# A helical minibinder against an Aeromonas transcriptional regulator

This site on a transcriptional regulator from Aeromonas poses a problem of mixed chemistry. A binder has to cover leucines, aromatic rings and nearly bare backbone while also accommodating charged side chains nearby. Every structure and binding effect described here was predicted by computation, and none was measured.

The target sequence, possibly a single domain of the protein: MQDVIDELNEMVRQAGSQAVASDLICQETGYSMPQSTISRLCRGEGKAGLICLTAYALRHALARRAVDDEVPPPDFP

The starting design, an 86-residue minibinder: NDDDDEERRYEKKRIKRKIIRAAREIIRYLRRRAKRDKKLRKRLDKLEKKLDKAESVDPDDEEIFDKIIDKILDVFEKLYIIARAL

Here is the predicted structure of the unmutated complex.
Amino acid sequence: MQDVIDELNEMVRQAGSQAVASDLICQETGYSMPQSTISRLCRGEGKAGLICLTAYALRHALARRAVDDEVPPPDFP
Amino acid sequence: NDDDDEERRYEKKRIKRKIIRAAREIIRYLRRRAKRDKKLRKRLDKLEKKLDKAESVDPDDEEIFDKIIDKILDVFEKLYIIARAL
Repeated sequence: MQDVIDELNEMVRQAGSQAVASDLICQETGYSMPQSTISRLCRGEGKAGLICLTAYALRHALARRAVDDEVPPPDFP
Repeated sequence: NDDDDEERRYEKKRIKRKIIRAAREIIRYLRRRAKRDKKLRKRLDKLEKKLDKAESVDPDDEEIFDKIIDKILDVFEKLYIIARAL
């Protein structure tokens, strides 16, 4: 699970901030996830499945942004 | 009021549907990677059946919605465990 948490932290950094990551995750899932929840998940605090969903959503949001910059999306971990 | 309650029910259904769709996409990806591994394919079938059950339950109130979401999140965790093993 720590590897997923590490990936989440890196993707939040790539997003630019926890606030931007929050907006991207909400757009992907419809699930309102405030910045404080993302901070907790980045520390590994929360249900493992929620950490996994959050990482999936952020990965796809970043891949969508990268397609606009002609970078192919990464494969699923 | 009745309009606010209906709107909250629509939003719960929408969230559930989006999250289930995401889990099904992961299952499709893992099936392609599983190739000839019959045991792994059976595990993925079992997880998709759990998503089918979650999809069939209406999230009528917050308590039911939370239980449905918890079950879908358990599927997400198991899918990530499988993906790491590949």

The binder met the target through helices 1 and 3. Helix 1 ran from the target's Gly30–Tyr31 loop past Tyr56 to its C-terminal tail, while helix 3 crossed the Lys47–Leu53 stretch and reached Asp3. Both chains have a Phe76, so its owner is always stated. A script chose the binder mutations, and each trial was built on and compared with the incumbent, the best design up to that point.

## Around Ala48 and the target's tail

Trial 1, R24K/E77V, lowered predicted affinity. Binder position 24 on helix 1 had no lasting target contact as either arginine or lysine. On helix 3, Val77 rested against the target's Ala48 just as Glu77 had, so no lost contact explained the result. Valine removes a charge and is less comfortable in a helix than glutamate, but the two mutations could not be judged separately.

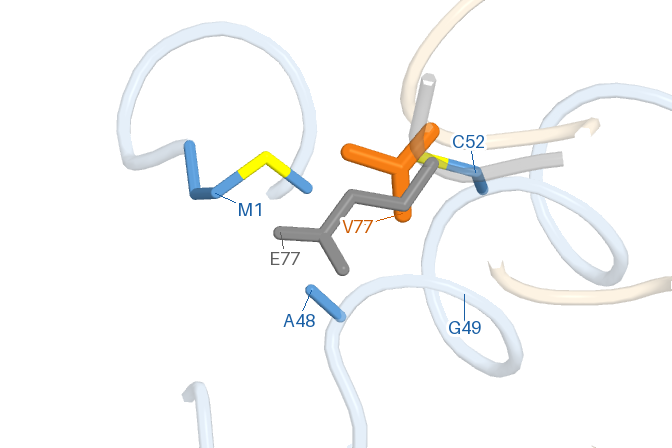
E77V beside the target's Met1, Ala48, Gly49 and Cys52, with the old side chain in gray, the new one in orange and target residues in blue. Here and below, any dashes link polar atoms that lie close in one sampled model; the text follows the consensus of the predictions, so the two can differ.

With Y29F/L79K in trial 2, predicted affinity was far lower, and the complex could not be modelled with confidence. The binder's Tyr29 had lain against the target's Phe76 and hydrogen-bonded to its backbone, while Leu79 had grazed the same residue. Phenylalanine lacks the hydroxyl for such a bond, and lysine brings charge to a formerly nonpolar position. Either might have done the damage.

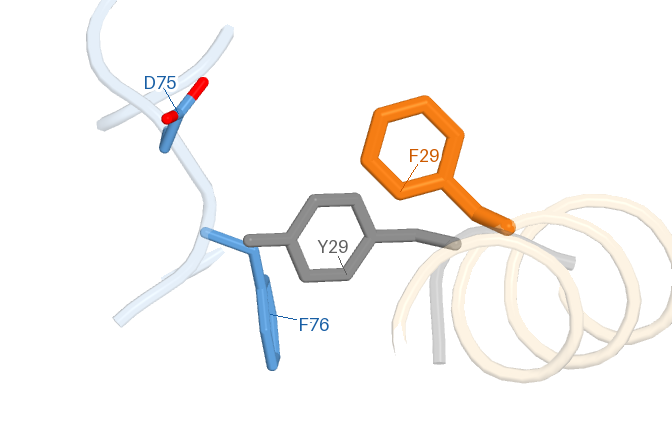
Y29F near the target's Asp75 and Phe76, with the variant laid onto the earlier design's pose.

I26V/D70N, in trial 3, gave lower predicted affinity. The binder's Ile26 had spanned the target's Tyr56 and Phe76, but the shorter valine reached only Tyr56. On helix 3, Asp70 had formed a salt bridge with the target's Lys47, which the neutral asparagine only brushed. Both mutations gave something up, and their shares of the loss were unknown.

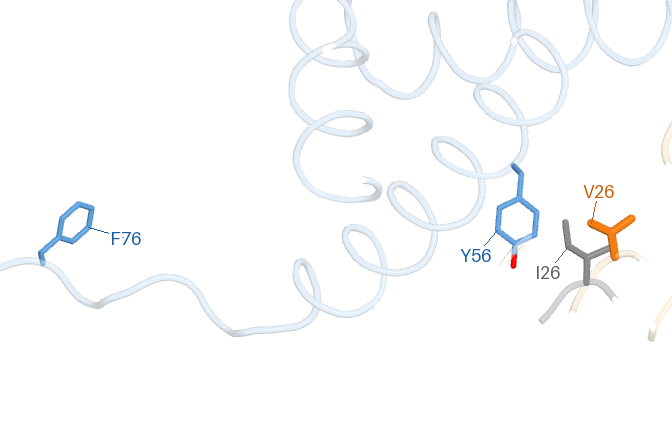
I26V shown with the target's Tyr56 and Phe76.

## Helix 1 at Leu53 and the Gly30 loop

Trial 4 made the single mutation I19M, and predicted affinity fell sharply. The binder's Ile19 had packed against the target's Leu53, whereas the methionine variant had no reliable pose. Both side chains are hydrophobic, so shape was the likelier issue: a long, flexible methionine may be a poor substitute for a compact, branched isoleucine here.

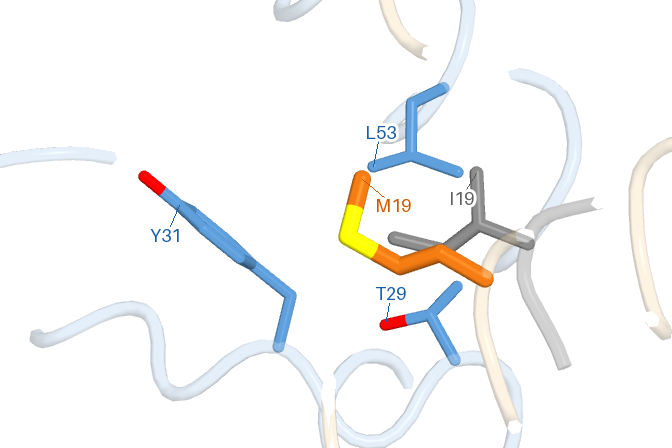
I19M shown with the target's Thr29, Tyr31 and Leu53.

Predicted affinity was also much lower for I15F/R84K in trial 5, which left the binder's placement uncertain. Its Ile15 had sat on the target's Gly30 and Tyr31, and its Arg84 had both packed and paired with Asp3. A phenyl ring may have been too bulky so close to the loop's backbone. Lysine keeps arginine's charge but changes its reach and geometry, so it could not be ruled out. The starting design remained the incumbent.

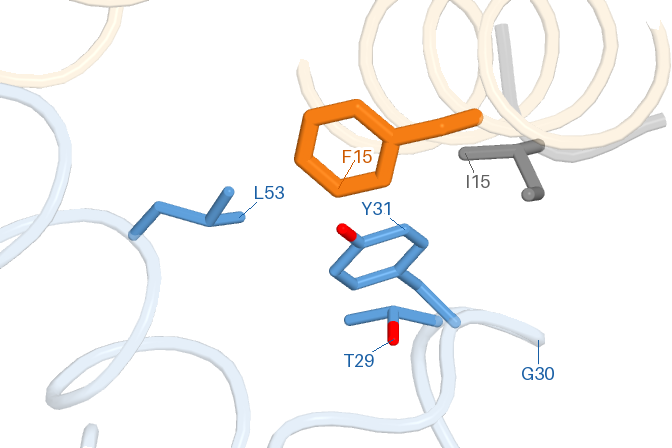
I15F shown with the target's Thr29, Gly30, Tyr31 and Leu53.

## The Lys47–Leu50 patch and the flanks of helix 1

Trial 6 introduced L73I/D74N, which raised predicted affinity and became the incumbent. The binder's Leu73 had covered the target's Gly49, Leu50 and Leu53. Isoleucine, branching closer to its own backbone, kept Gly49 and Leu50 but traded Leu53 for Lys47. Position 74 made no consistent contact before or after.

Other helix 3 contacts shifted too. Ile69 met the target's Tyr31, the binder's Phe76 gained Gly49 and left Tyr56, and Tyr80 hydrogen-bonded to the backbone of the target's Met1. Arg84 lost its packing against Asp3 but kept the salt bridge. This suggested a reseating of the helix, though neither mutation could be credited alone.

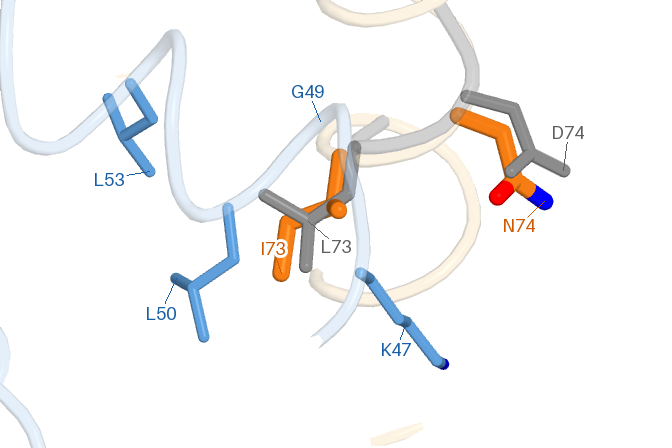
L73I/D74N shown with the target's Lys47, Gly49, Leu50 and Leu53.

L30H lowered predicted affinity in trial 7. Neither leucine nor histidine at this helix 1 position was in steady touch with the target, so the contacts offered no explanation. A polar ring may have disturbed the binder's own packing.

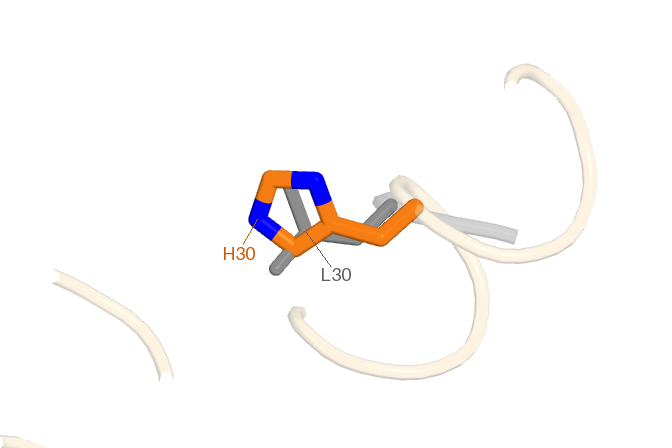
L30H, with no target residue close enough to be drawn.

In trial 8, R14F/D70Y brought a large drop in predicted affinity and no trustworthy pose. The binder's Arg14 had only skimmed the target's Gly30, and Asp70 had paired with Lys47. Both charged residues became aromatic at once, so the trial could not show which replacement mattered.

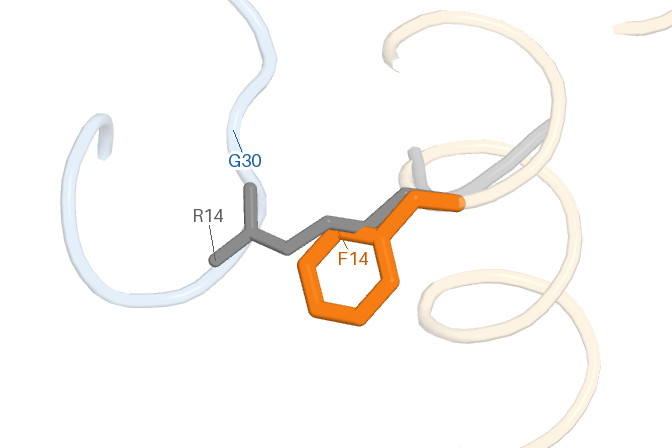
R14F near the target's Gly30, with the variant laid onto the earlier design's pose.

## Helix 3 beside the target's tail and Cys52

Trial 9 tested L79A, and predicted affinity was far lower. In the incumbent, the binder's Leu79 packed against the target's Phe76, a contact that alanine did not maintain. Farther away, the binder's Phe65 lost Tyr31 and Ile73 lost Lys47. A sizeable nonpolar side chain here may help support the whole helical arrangement, which would also fit the result with lysine in trial 2.

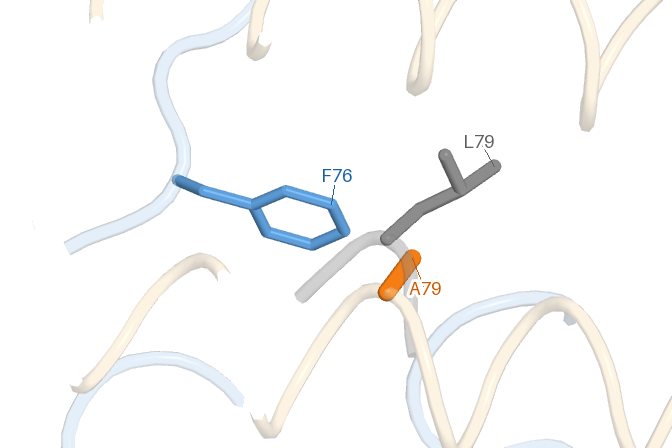
L79A shown with the target's Phe76.

F76Y, in trial 10, cut predicted affinity steeply and left no dependable model of the complex. The binder's Phe76 had nestled against the target's Gly49, Cys52 and Leu53. Tyrosine adds only a hydroxyl, but that group needs room and a hydrogen-bonding partner, and this largely nonpolar surface probably offered too little of either.

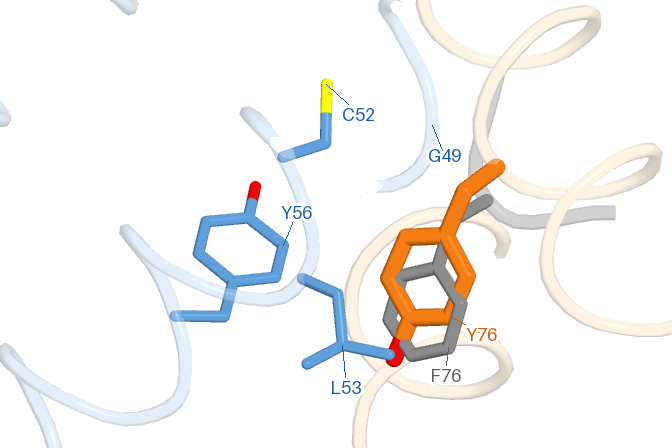
The binder's F76Y shown with the target's Gly49, Cys52, Leu53 and Tyr56.

## The Tyr56 face and the Ala48–Leu50 stretch

Predicted affinity was higher with E6R/A22L in trial 11, and both mutations were carried forward. The binder's Ala22 had touched only the target's Tyr56, while leucine extended to Ala57 and His60 as well. Along helix 1, Lys18 gained a hydrogen bond to the backbone of the target's Gln27, Ile19 reached Thr29, and Glu25 bonded to His60. On helix 3, Phe65 and Ile69 lost Tyr31, and Ile73 lost Lys47.

Filling unused space at position 22 was a plausible source of the gain. Position 6 stayed clear of the interface, but its charge reversal was never tested alone and may have contributed.

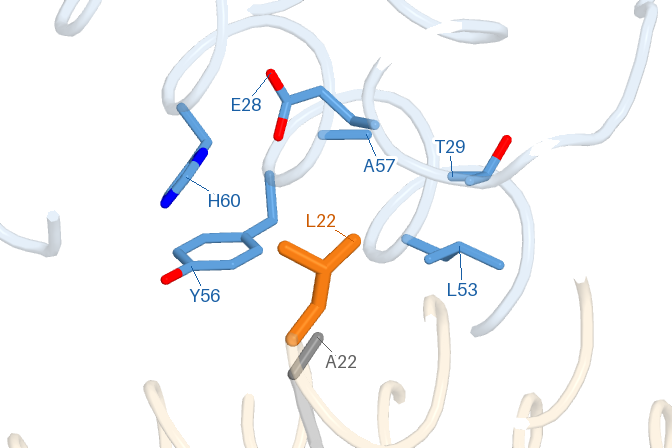
A22L shown with the target's Glu28, Thr29, Leu53, Tyr56, Ala57 and His60.

I73V left predicted affinity about the same in trial 12, and the incumbent stood. Valine covered the target's Gly49 and Leu50 as isoleucine had, although the binder's Tyr29 stopped packing against the target's Phe76. Both side chains branch at the beta carbon, which may suit this patch regardless of isoleucine's extra carbon.

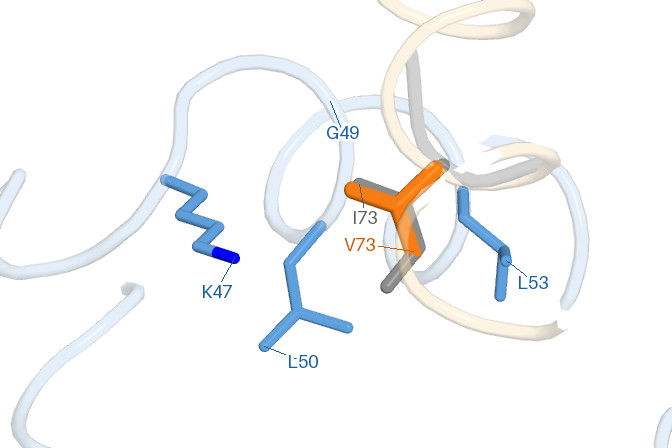
I73V shown with the target's Lys47, Gly49, Leu50 and Leu53.

Trial 13, E77D, made predicted affinity much lower. The binder's Glu77 had leaned on the target's Ala48, whereas aspartate made only glancing contact with Ala48 and Gly49. Leu22 also lost His60, and Arg84 lost its salt bridge to Asp3. Since the charge was unchanged, glutamate's length or helix preference probably mattered. The valine in trial 1 was also shorter and less suited to a helix.

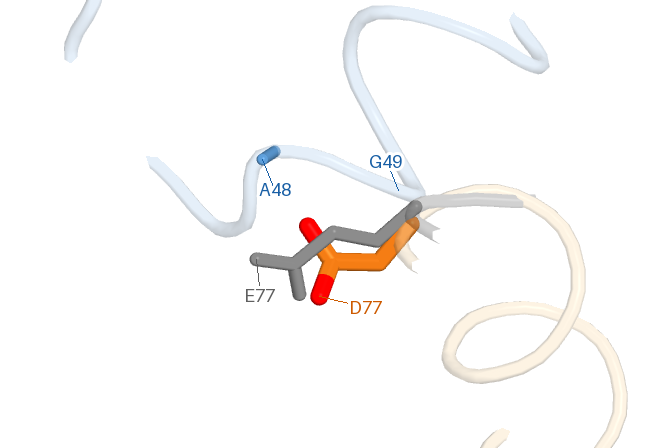
E77D shown with the target's Ala48 and Gly49.

## The Gly30 loop and the charged rim

In trial 14, I15A gave higher predicted affinity and became the incumbent. The binder's Ala15 kept the contact with the target's Gly30 but gave up Tyr31, which was now met by Ile19, Phe65 and Ile69. Removing bulk apparently let the loop settle against both binder helices. That reading also fitted the result with the larger phenylalanine in trial 5.

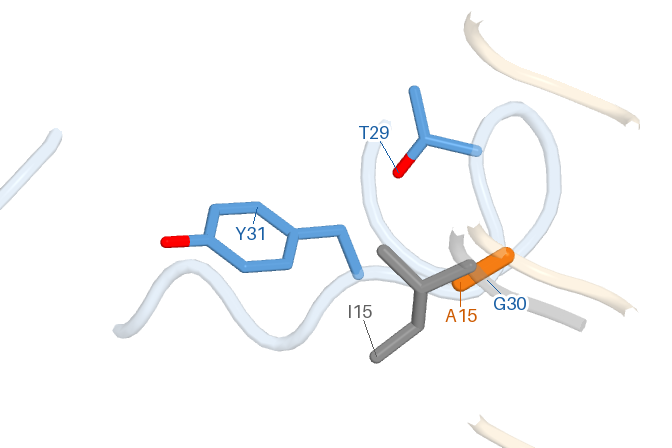
I15A shown with the target's Thr29, Gly30 and Tyr31.

L22F/R84T made little difference to predicted affinity in trial 15 and was not adopted. The binder's Phe22 kept leucine's contacts and added the target's Glu28, while Tyr80 picked up the target's Phe76 and Pro77. However, Thr84 could not replace the salt bridge to Asp3, and Lys18 lost its hydrogen bond to Gln27. Gains and losses may have cancelled, or both mutations may have been nearly neutral.

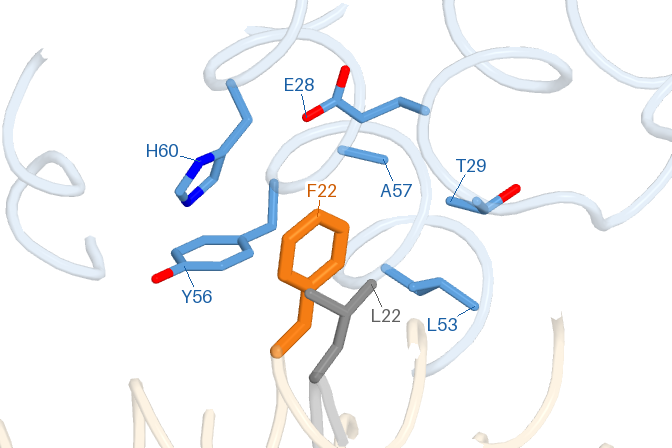
L22F shown with the target's Glu28, Thr29, Leu53, Tyr56, Ala57 and His60.

Trial 16 applied D70Y alone, and predicted affinity was essentially unchanged, so the incumbent kept Asp70. Tyrosine packed against the target's Lys47 in place of the salt bridge, and a ring lying along a lysine may be a comparable interaction. This cast suspicion on R14F in trial 8, although the surrounding design had changed since then.

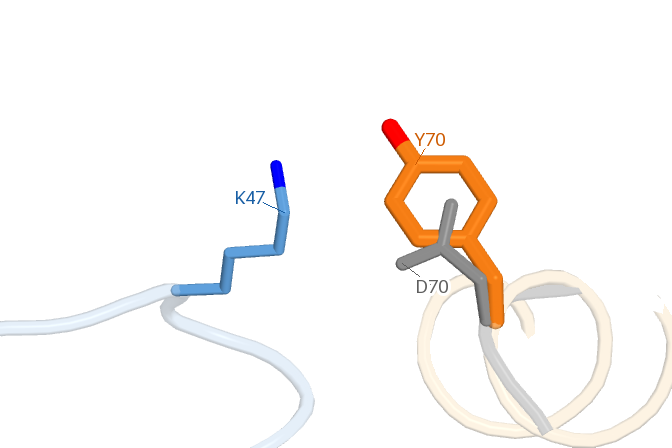
D70Y shown with the target's Lys47.

## The complete interface

The best design came from trial 14 and carried E6R/I15A/A22L/L73I/D74N. Its predicted affinity was far higher than that of the starting design, and its interface was modelled with confidence.

The final sequence: NDDDDRERRYEKKRAKRKIIRLAREIIRYLRRRAKRDKKLRKRLDKLEKKLDKAESVDPDDEEIFDKIIDKIINVFEKLYIIARAL

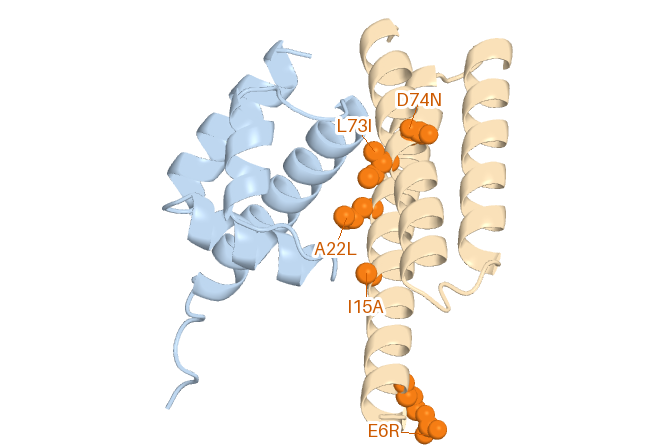
The whole final complex, with the target in pale blue, the binder in pale orange and the side chains that differ from the start as orange spheres.

## What the target wants from a binder

On binder helix 1, the predictions favored a small residue at position 15 against the target's Gly30, and isoleucine at 19 against Thr29, Tyr31 and Leu53. The better designs had a large hydrophobic residue at 22, over Tyr56, Ala57 and His60. Ile26 added packing on Tyr56, while Lys18 and Glu25 supplied hydrogen bonds.

On helix 3, they favored a beta-branched hydrophobic residue at 73 over the target's Gly49 and Leu50, phenylalanine at 76, glutamate at 77 and leucine at 79. Leu79 was worth keeping even though it made no steady target contact in the final model. Phe65 and Ile69 covered the target's Tyr31, and Tyr80 engaged its N-terminus, though none of these was mutated. The salt bridges from positions 70 and 84 appeared replaceable, with the evidence for 84 resting on a paired mutation.

The predictions argued most clearly against methionine at binder position 19, histidine at 30, a hydroxyl on the ring at 76, and shortening 77 or 79. Overall they favored closely fitted nonpolar side chains, with room left for the target's Gly30–Tyr31 loop.